User: The target is a bacterial peroxiredoxin: MTTFLKVGDKAPDFSLSATGDTTVRLYDALKQGPVLLLFYPLDWSPVCTKELCGINDGFREFKNLGIQVLGISVDSVFSHGAFAEKHGISFPLLSDFNREVCTLYGVKHEEILGLKGIAKRSVFIIDTSGFLRFVWVSDDPSVMPDMDEIKRQIKALR
The starting minibinder is: SEEIERAEKFLEEKGITAKEWAEILGKLVKEFQKRGLSQKAFYEVMSLLFDDPEAFWEKMKEYLQ
All structures and binding changes here are computational predictions, not observations.

In the binder, Lys19 rests against the target's Gly114 and Leu115, and Met46 against its Trp44. If glutamate in place of Lys19 and histidine in place of Met46 were the only differences, would binding remain the same?

Model: No, it is predicted to fall sharply, so the starting sequence remains the working design. The variant cannot be placed reliably on the target. Histidine may suit Trp44 less well than flexible, nonpolar methionine, but neither replacement can be blamed alone.

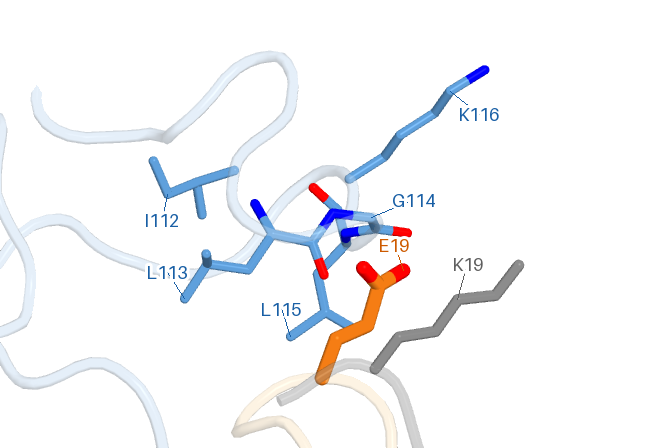
Glutamate in place of Lys19, overlaid on the earlier pose near Leu113, Gly114 and Leu115, with the old side chain gray, the new one orange and target residues blue. These views use one predicted model apiece and draw its polar contacts as dashes; the text follows the consensus of the predictions, so the two can differ.

User: Gln39, in the binder's third helix, touches the target's Gly81 and Ala82. Is leucine in its place beneficial?

Model: No, it is predicted to be detrimental and is dropped. No dependable binding arrangement emerges, so any reason is tentative, but this spot may prefer a polar side chain.

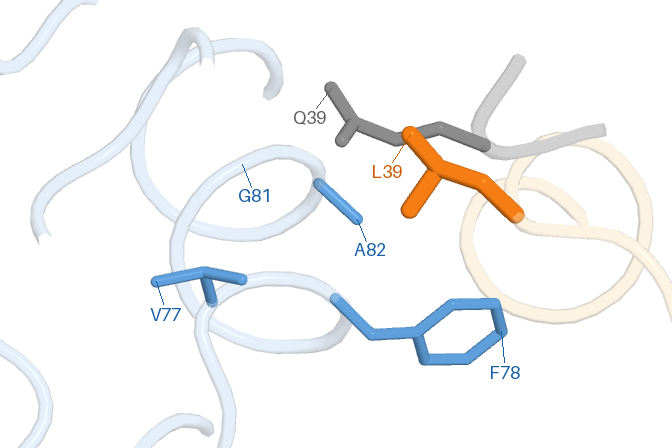
Leucine in place of Gln39, near the target's Phe78, Gly81 and Ala82.

User: Glu5, in the binder's first helix, grazes the target's Lys50, while Leu25, in the second, lies against Trp44. Does aspartate in place of Glu5, with lysine in place of Leu25, compromise recognition?

Model: No, predicted recognition improves, and both enter the working design. Asp5 forms a salt bridge with Lys50. Lys25 stays against Trp44 and hydrogen bonds to the backbone of target Asp43, while binder Trp21 gains a hydrogen bond to the Trp44 backbone. Lysine plausibly fits because it has a nonpolar stem and a polar tip, though this variant cannot divide the credit.

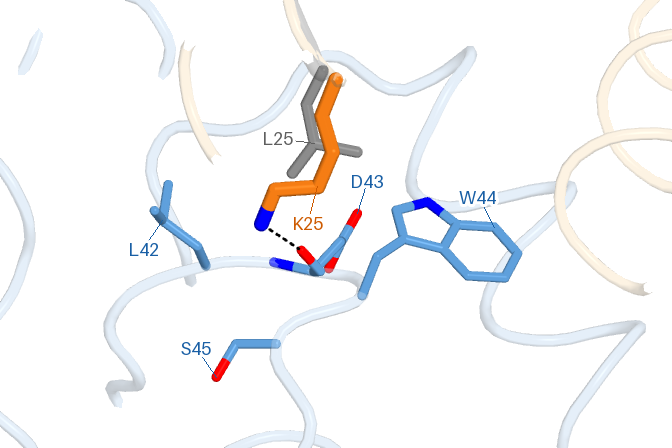
Lysine in place of Leu25, near the target's Asp43 and Trp44.

User: Binder Tyr43 lies along Ala82, Glu85 and Lys86 on a target helix. Explain what lysine in its place does to binding.

Model: It greatly enhances predicted binding and joins the working design. Lys43 keeps all three contacts and adds a salt bridge to Glu85. That charge pairing, which tyrosine cannot offer, probably explains the gain.

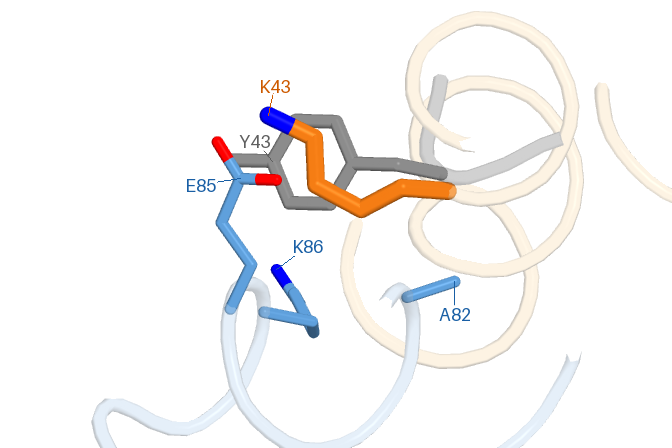
Lysine in place of Tyr43, near the target's Ala82, Glu85 and Lys86.

User: How does arginine in place of Met46, the binder's third-helix contact with target Trp44, alter recognition?

Model: Predicted recognition worsens greatly, so methionine stays. The variant has no trustworthy pose. A bulky, charged group is probably hard to accommodate here, and the earlier histidine variant also fits a preference for nonpolar contact.

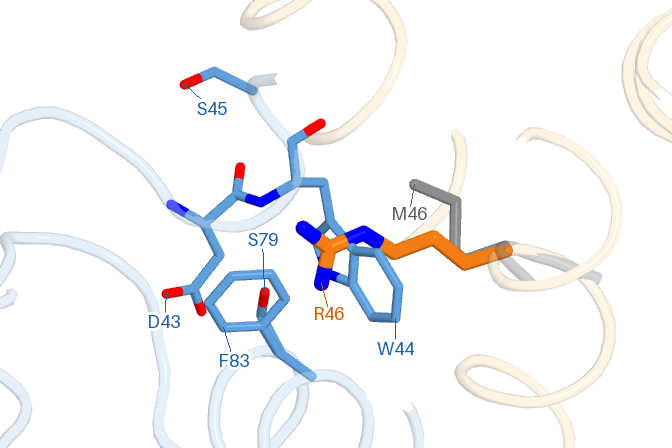
Arginine in place of Met46, overlaid on the earlier pose near the target's Trp44, Ser79 and Phe83.

User: Binder Trp21 hydrogen bonds to the backbone of target Trp44. What's phenylalanine in its place likely to do to binding?

Model: Likely next to nothing, by prediction, and the working design keeps tryptophan. Phe21 cannot make the hydrogen bond but sits against Trp44 and Ser45. Either the bond contributes little or those contacts make up for it.

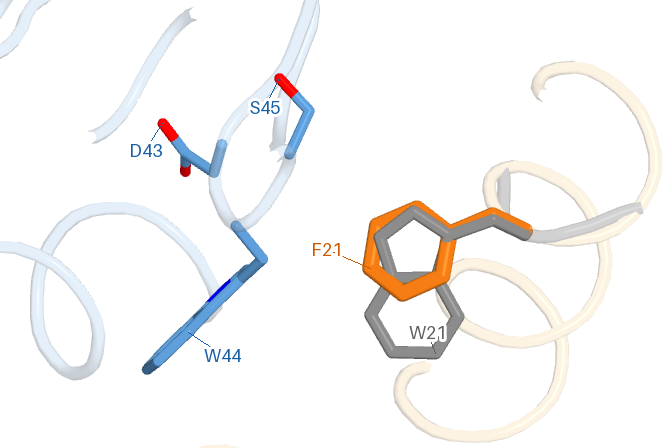
Phenylalanine in place of Trp21, near the target's Trp44 and Ser45.

User: Binder Gln39 now hydrogen bonds to the backbone of target Phe78 and touches Phe78, Gly81 and Ala82. Binder Lys43 pairs with Glu85. With lysine in place of Gln39 and valine in place of Lys43, would binding remain the same?

Model: No, a large decrease is predicted, and neither is kept. Lys39 loses Phe78 altogether. Val43 still touches Ala82, Glu85 and Lys86 but cannot form the salt bridge. Either loss, or both, could be responsible.

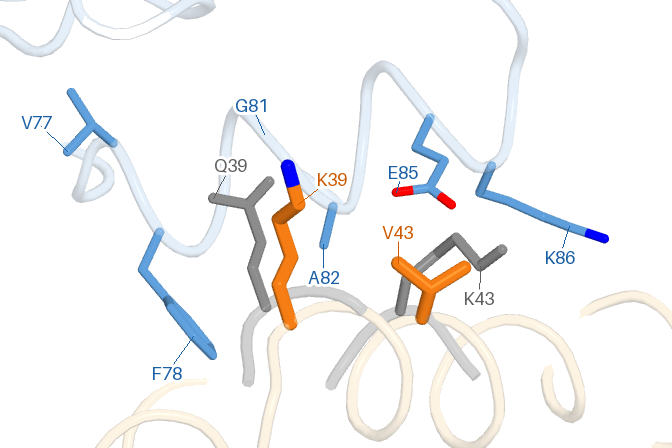
Lysine in place of Gln39 and valine in place of Lys43, near the target's Phe78, Ala82 and Glu85.

User: Leu49, in the binder's third helix, only brushes target Trp44. Can lysine in its place be regarded as beneficial?

Model: No, it is predicted to be highly detrimental and is set aside. The binder's placement becomes uncertain. Such a light contact hardly explains this, but a charge here may disturb nonpolar packing in the binder or at the interface.

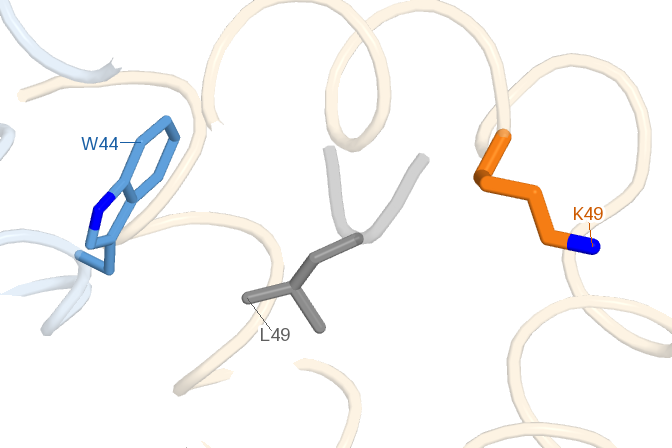
Lysine in place of Leu49, overlaid on the earlier pose near the target's Trp44.

User: Binder Lys43 spans the target's Ala82, Glu85 and Lys86, with its salt bridge to Glu85. Does alanine in its place compromise recognition?

Model: Yes, severely, according to the prediction, so lysine stays. Ala43 reaches only Ala82. Together with the tyrosine and valine results, this suggests the position benefits from both length and positive charge.

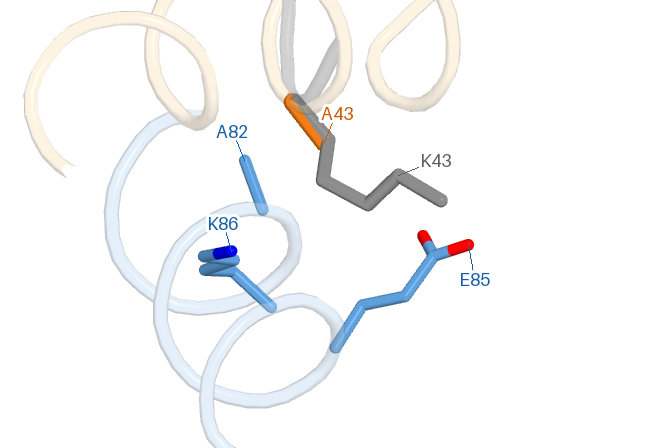
Alanine in place of Lys43, near the target's Ala82, Glu85 and Lys86.

User: In the binder's second helix, Lys19 meets the target's Gly114 and Leu115, and Gln33 just reaches Phe78. Explain what glutamate in place of Lys19, with tyrosine in place of Gln33, does.

Model: The pair greatly impairs predicted binding and is discarded. Glu19 keeps its contacts and adds a backbone-to-backbone hydrogen bond with target Leu113, and Tyr33 settles against Phe78, so the contacts don't explain the loss. Both variants containing Glu19 fare badly, but each has a second replacement.

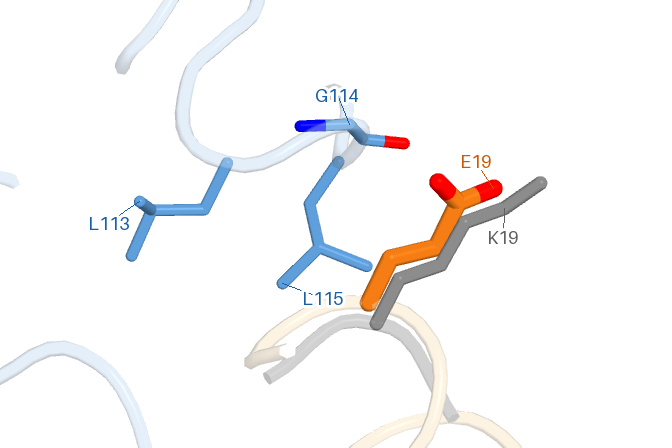
Glutamate in place of Lys19, near the target's Leu113, Gly114 and Leu115.

User: Ile4, in the binder's first helix, contacts the target's Pro46, Thr49 and Lys50. How does asparagine in its place alter recognition?

Model: Predicted recognition is essentially unchanged, and isoleucine is retained. Asn4 loses Lys50, keeps Pro46 and Thr49, and hydrogen bonds to the Pro46 backbone. The polar gain may offset the lost nonpolar contact.

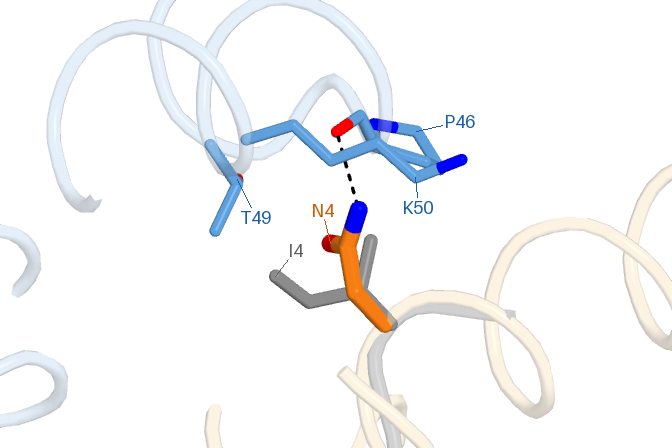
Asparagine in place of Ile4, near the target's Pro46, Thr49 and Lys50.

User: Binder Ser47 sits against target Lys86. What's aspartate in its place likely to do?

Model: It is expected to diminish binding greatly, so serine stays. Asp47 touches Lys86 without forming a salt bridge, and the bridge from binder Lys43 to target Glu85 disappears. Lying one helical turn from Lys43, the new acid may draw that lysine away from its partner.

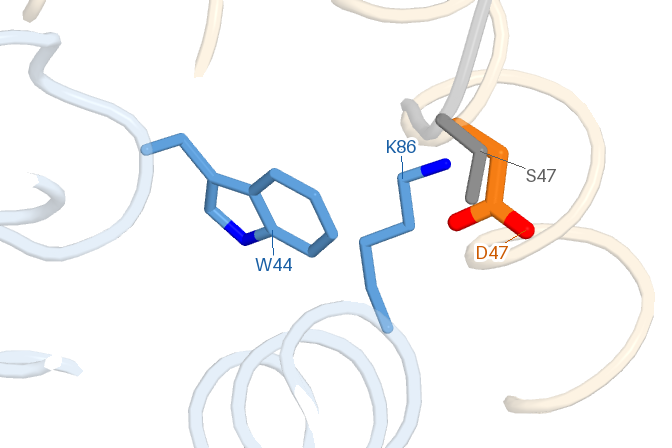
Aspartate in place of Ser47, near the target's Trp44 and Lys86.

User: Binder Leu49 makes only glancing contact with target Trp44. If phenylalanine in its place were the only difference from the working design, would binding remain the same?

Model: No, it is predicted to increase, and Phe49 is carried forward. The ring lies against target Pro46, and aromatic rings often stack well on proline. Given the lysine result, this position seems to favor nonpolar bulk.

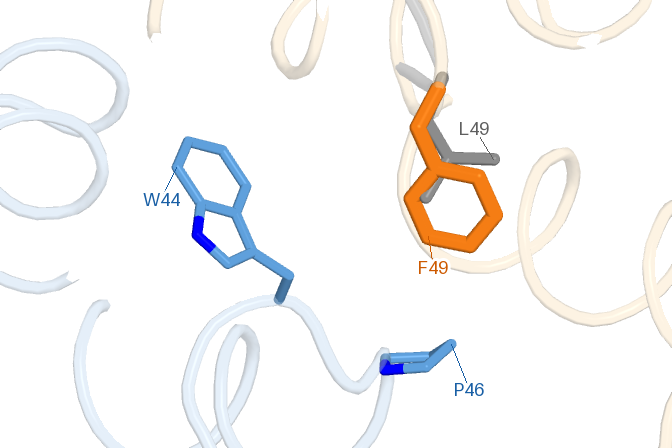
Phenylalanine in place of Leu49, near the target's Trp44 and Pro46.

User: Binder Asp5 now has no lasting contact with the target. Is restoring glutamate in its place beneficial?

Model: No, it is predicted to be inconsequential, and aspartate remains. Glu5 finds no stable partner either. This suggests that the earlier paired gain owes more to Lys25, although the binder has changed in between.

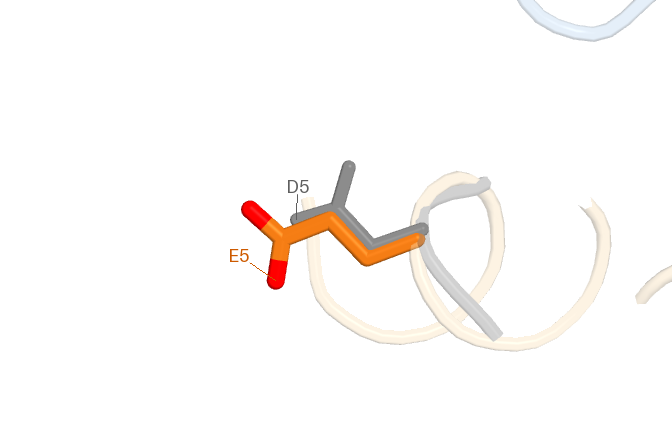
Glutamate in place of Asp5, with no target residue close enough to draw.

User: In the binder's second helix, Ala18 touches target Leu113, and Trp21 hydrogen bonds to the Trp44 backbone. Does glutamate in place of Ala18, with phenylalanine in place of Trp21, compromise recognition?

Model: Yes, predicted recognition suffers, and the pair is left out. Glu18 still touches Leu113, Phe21 meets Trp44 without the hydrogen bond, and binder Gln33 loses contact with Phe78. Phe21 alone is neutral in an earlier design, so the cause could be Glu18, the combination or the changed background.

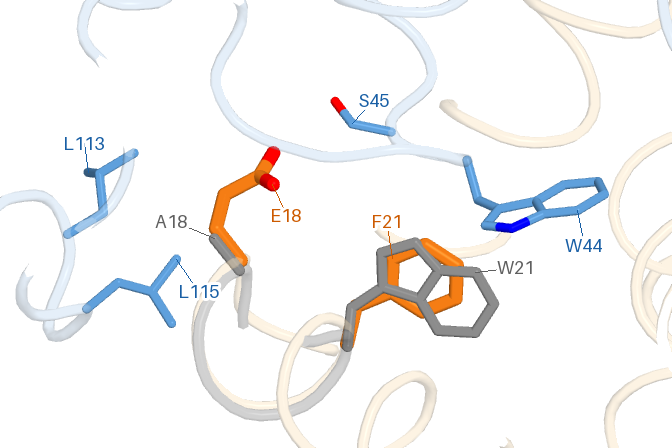
Glutamate in place of Ala18 and phenylalanine in place of Trp21, near the target's Trp44 and Leu113.

User: Phe42, in the binder's third helix, nestles against the target's Trp44, Phe78 and Ala82. Explain what histidine in its place does.

Model: It strongly impairs predicted binding, so phenylalanine stays. His42 keeps Phe78 and Ala82 but loses Trp44, and binder Gln39 slips off Phe78. The smaller, more polar ring probably cannot span the two aromatic target residues.

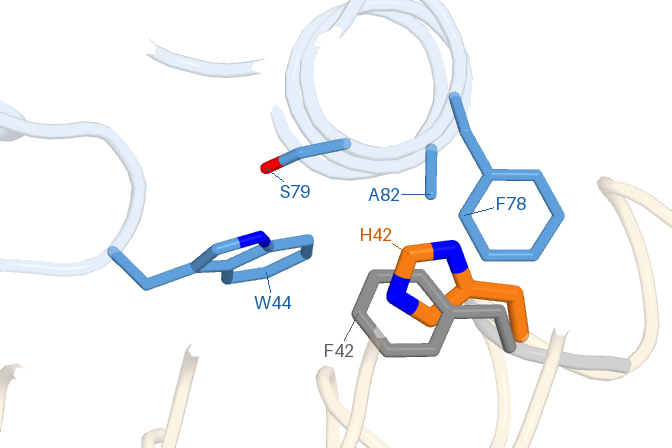
Histidine in place of Phe42, near the target's Trp44, Phe78 and Ala82.

User: How does glutamate in place of Ala18, the binder's contact with target Leu113, alter recognition on its own?

Model: Predicted recognition is about the same, and alanine is kept. Glu18 still meets Leu113, though binder Lys19 loses Leu115 and binder Val29 loses Phe78. Glu18 and Phe21 thus each seem tolerable separately but costly together, with the caveat that Phe21 alone is assessed without Phe49.

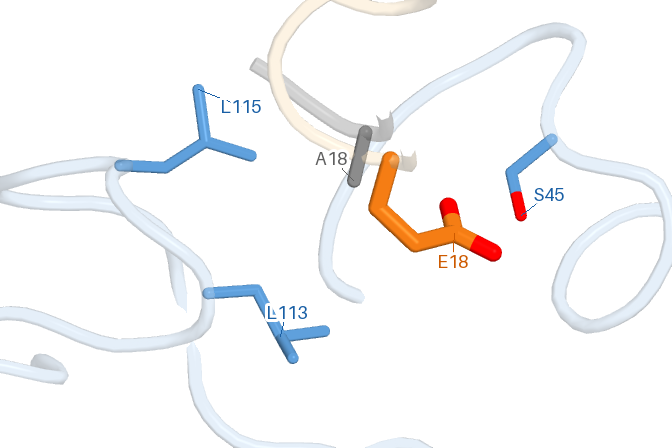
Glutamate in place of Ala18, near the target's Leu113 and Leu115.

User: Glu8, in the binder's first helix, rests on target Pro46. What's phenylalanine in its place likely to do?

Model: Likely diminish binding, the prediction says, so it is not adopted. Phe8 touches both Ser45 and Pro46, so lost contact is not the explanation. Glutamate's charge may help near target Lys50, with which it forms a salt bridge in the starting design.

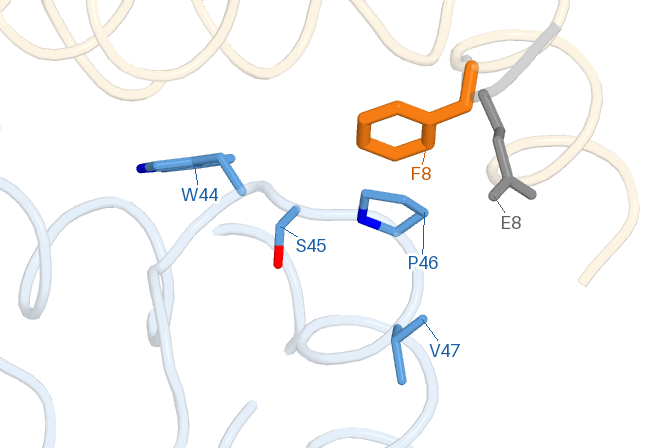
Phenylalanine in place of Glu8, near the target's Ser45 and Pro46.

User: Binder Trp21 still hydrogen bonds to the backbone of target Trp44. With methionine in its place, would binding remain the same?

Model: Yes, predicted binding stays about level, and tryptophan remains. Met21 makes no persistent target contact, and binder Leu11 loses Pro46. As with phenylalanine, the hydrogen bond appears dispensable when this is the only replacement.

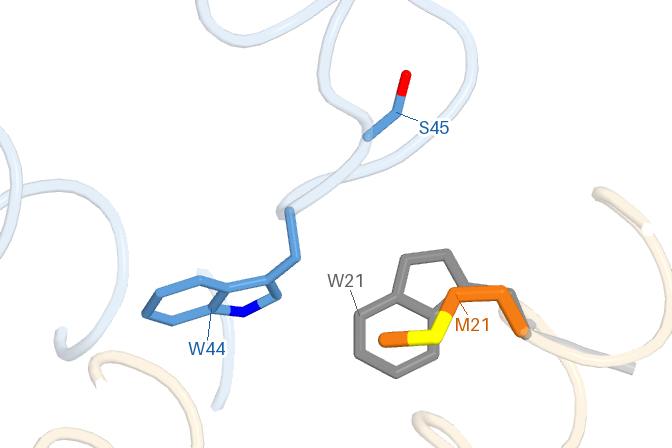
Methionine in place of Trp21, near the target's Trp44 and Ser45.

User: Which design is best overall, and what does this target want from a binder?

Model: The best carries Asp5, Lys25, Lys43 and Phe49. It is predicted to bind far better than the starting design, with a confidently modelled interface: SEEIDRAEKFLEEKGITAKEWAEIKGKLVKEFQKRGLSQKAFKEVMSLFFDDPEAFWEKMKEYLQ

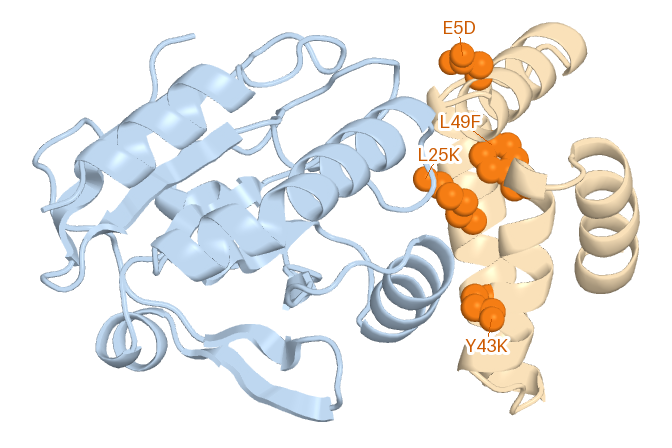
The final complex, with the target pale blue, the binder pale orange and side chains that differ from the start as orange spheres.

The predictions favor nonpolar coverage of the target's Trp44, Phe78 and Pro46. The binder supplies it through Phe42 across the two aromatic residues, Met46 against Trp44 and Phe49 on Pro46. Binder Phe50 also touches Trp44, but no variant tests it.

Around that patch, they favor well-placed polar groups, above all a long, positive side chain at binder position 43 to pair with target Glu85. Gln39 beside Phe78 and Glu8 beside Pro46 are worth keeping, as is, less certainly, Lys25 reaching the Asp43 backbone. Binder positions 4, 5, 18 and 21 tolerate the single replacements tried, though such replacements may not combine safely.

The predictions argue against positive charge at binder positions 46 and 49, histidine at 42, a short side chain at 43, leucine at 39, phenylalanine at 8, and an acid at 47 that may disrupt the Glu85 salt bridge. Glutamate at 19 is suspect, though never assessed alone.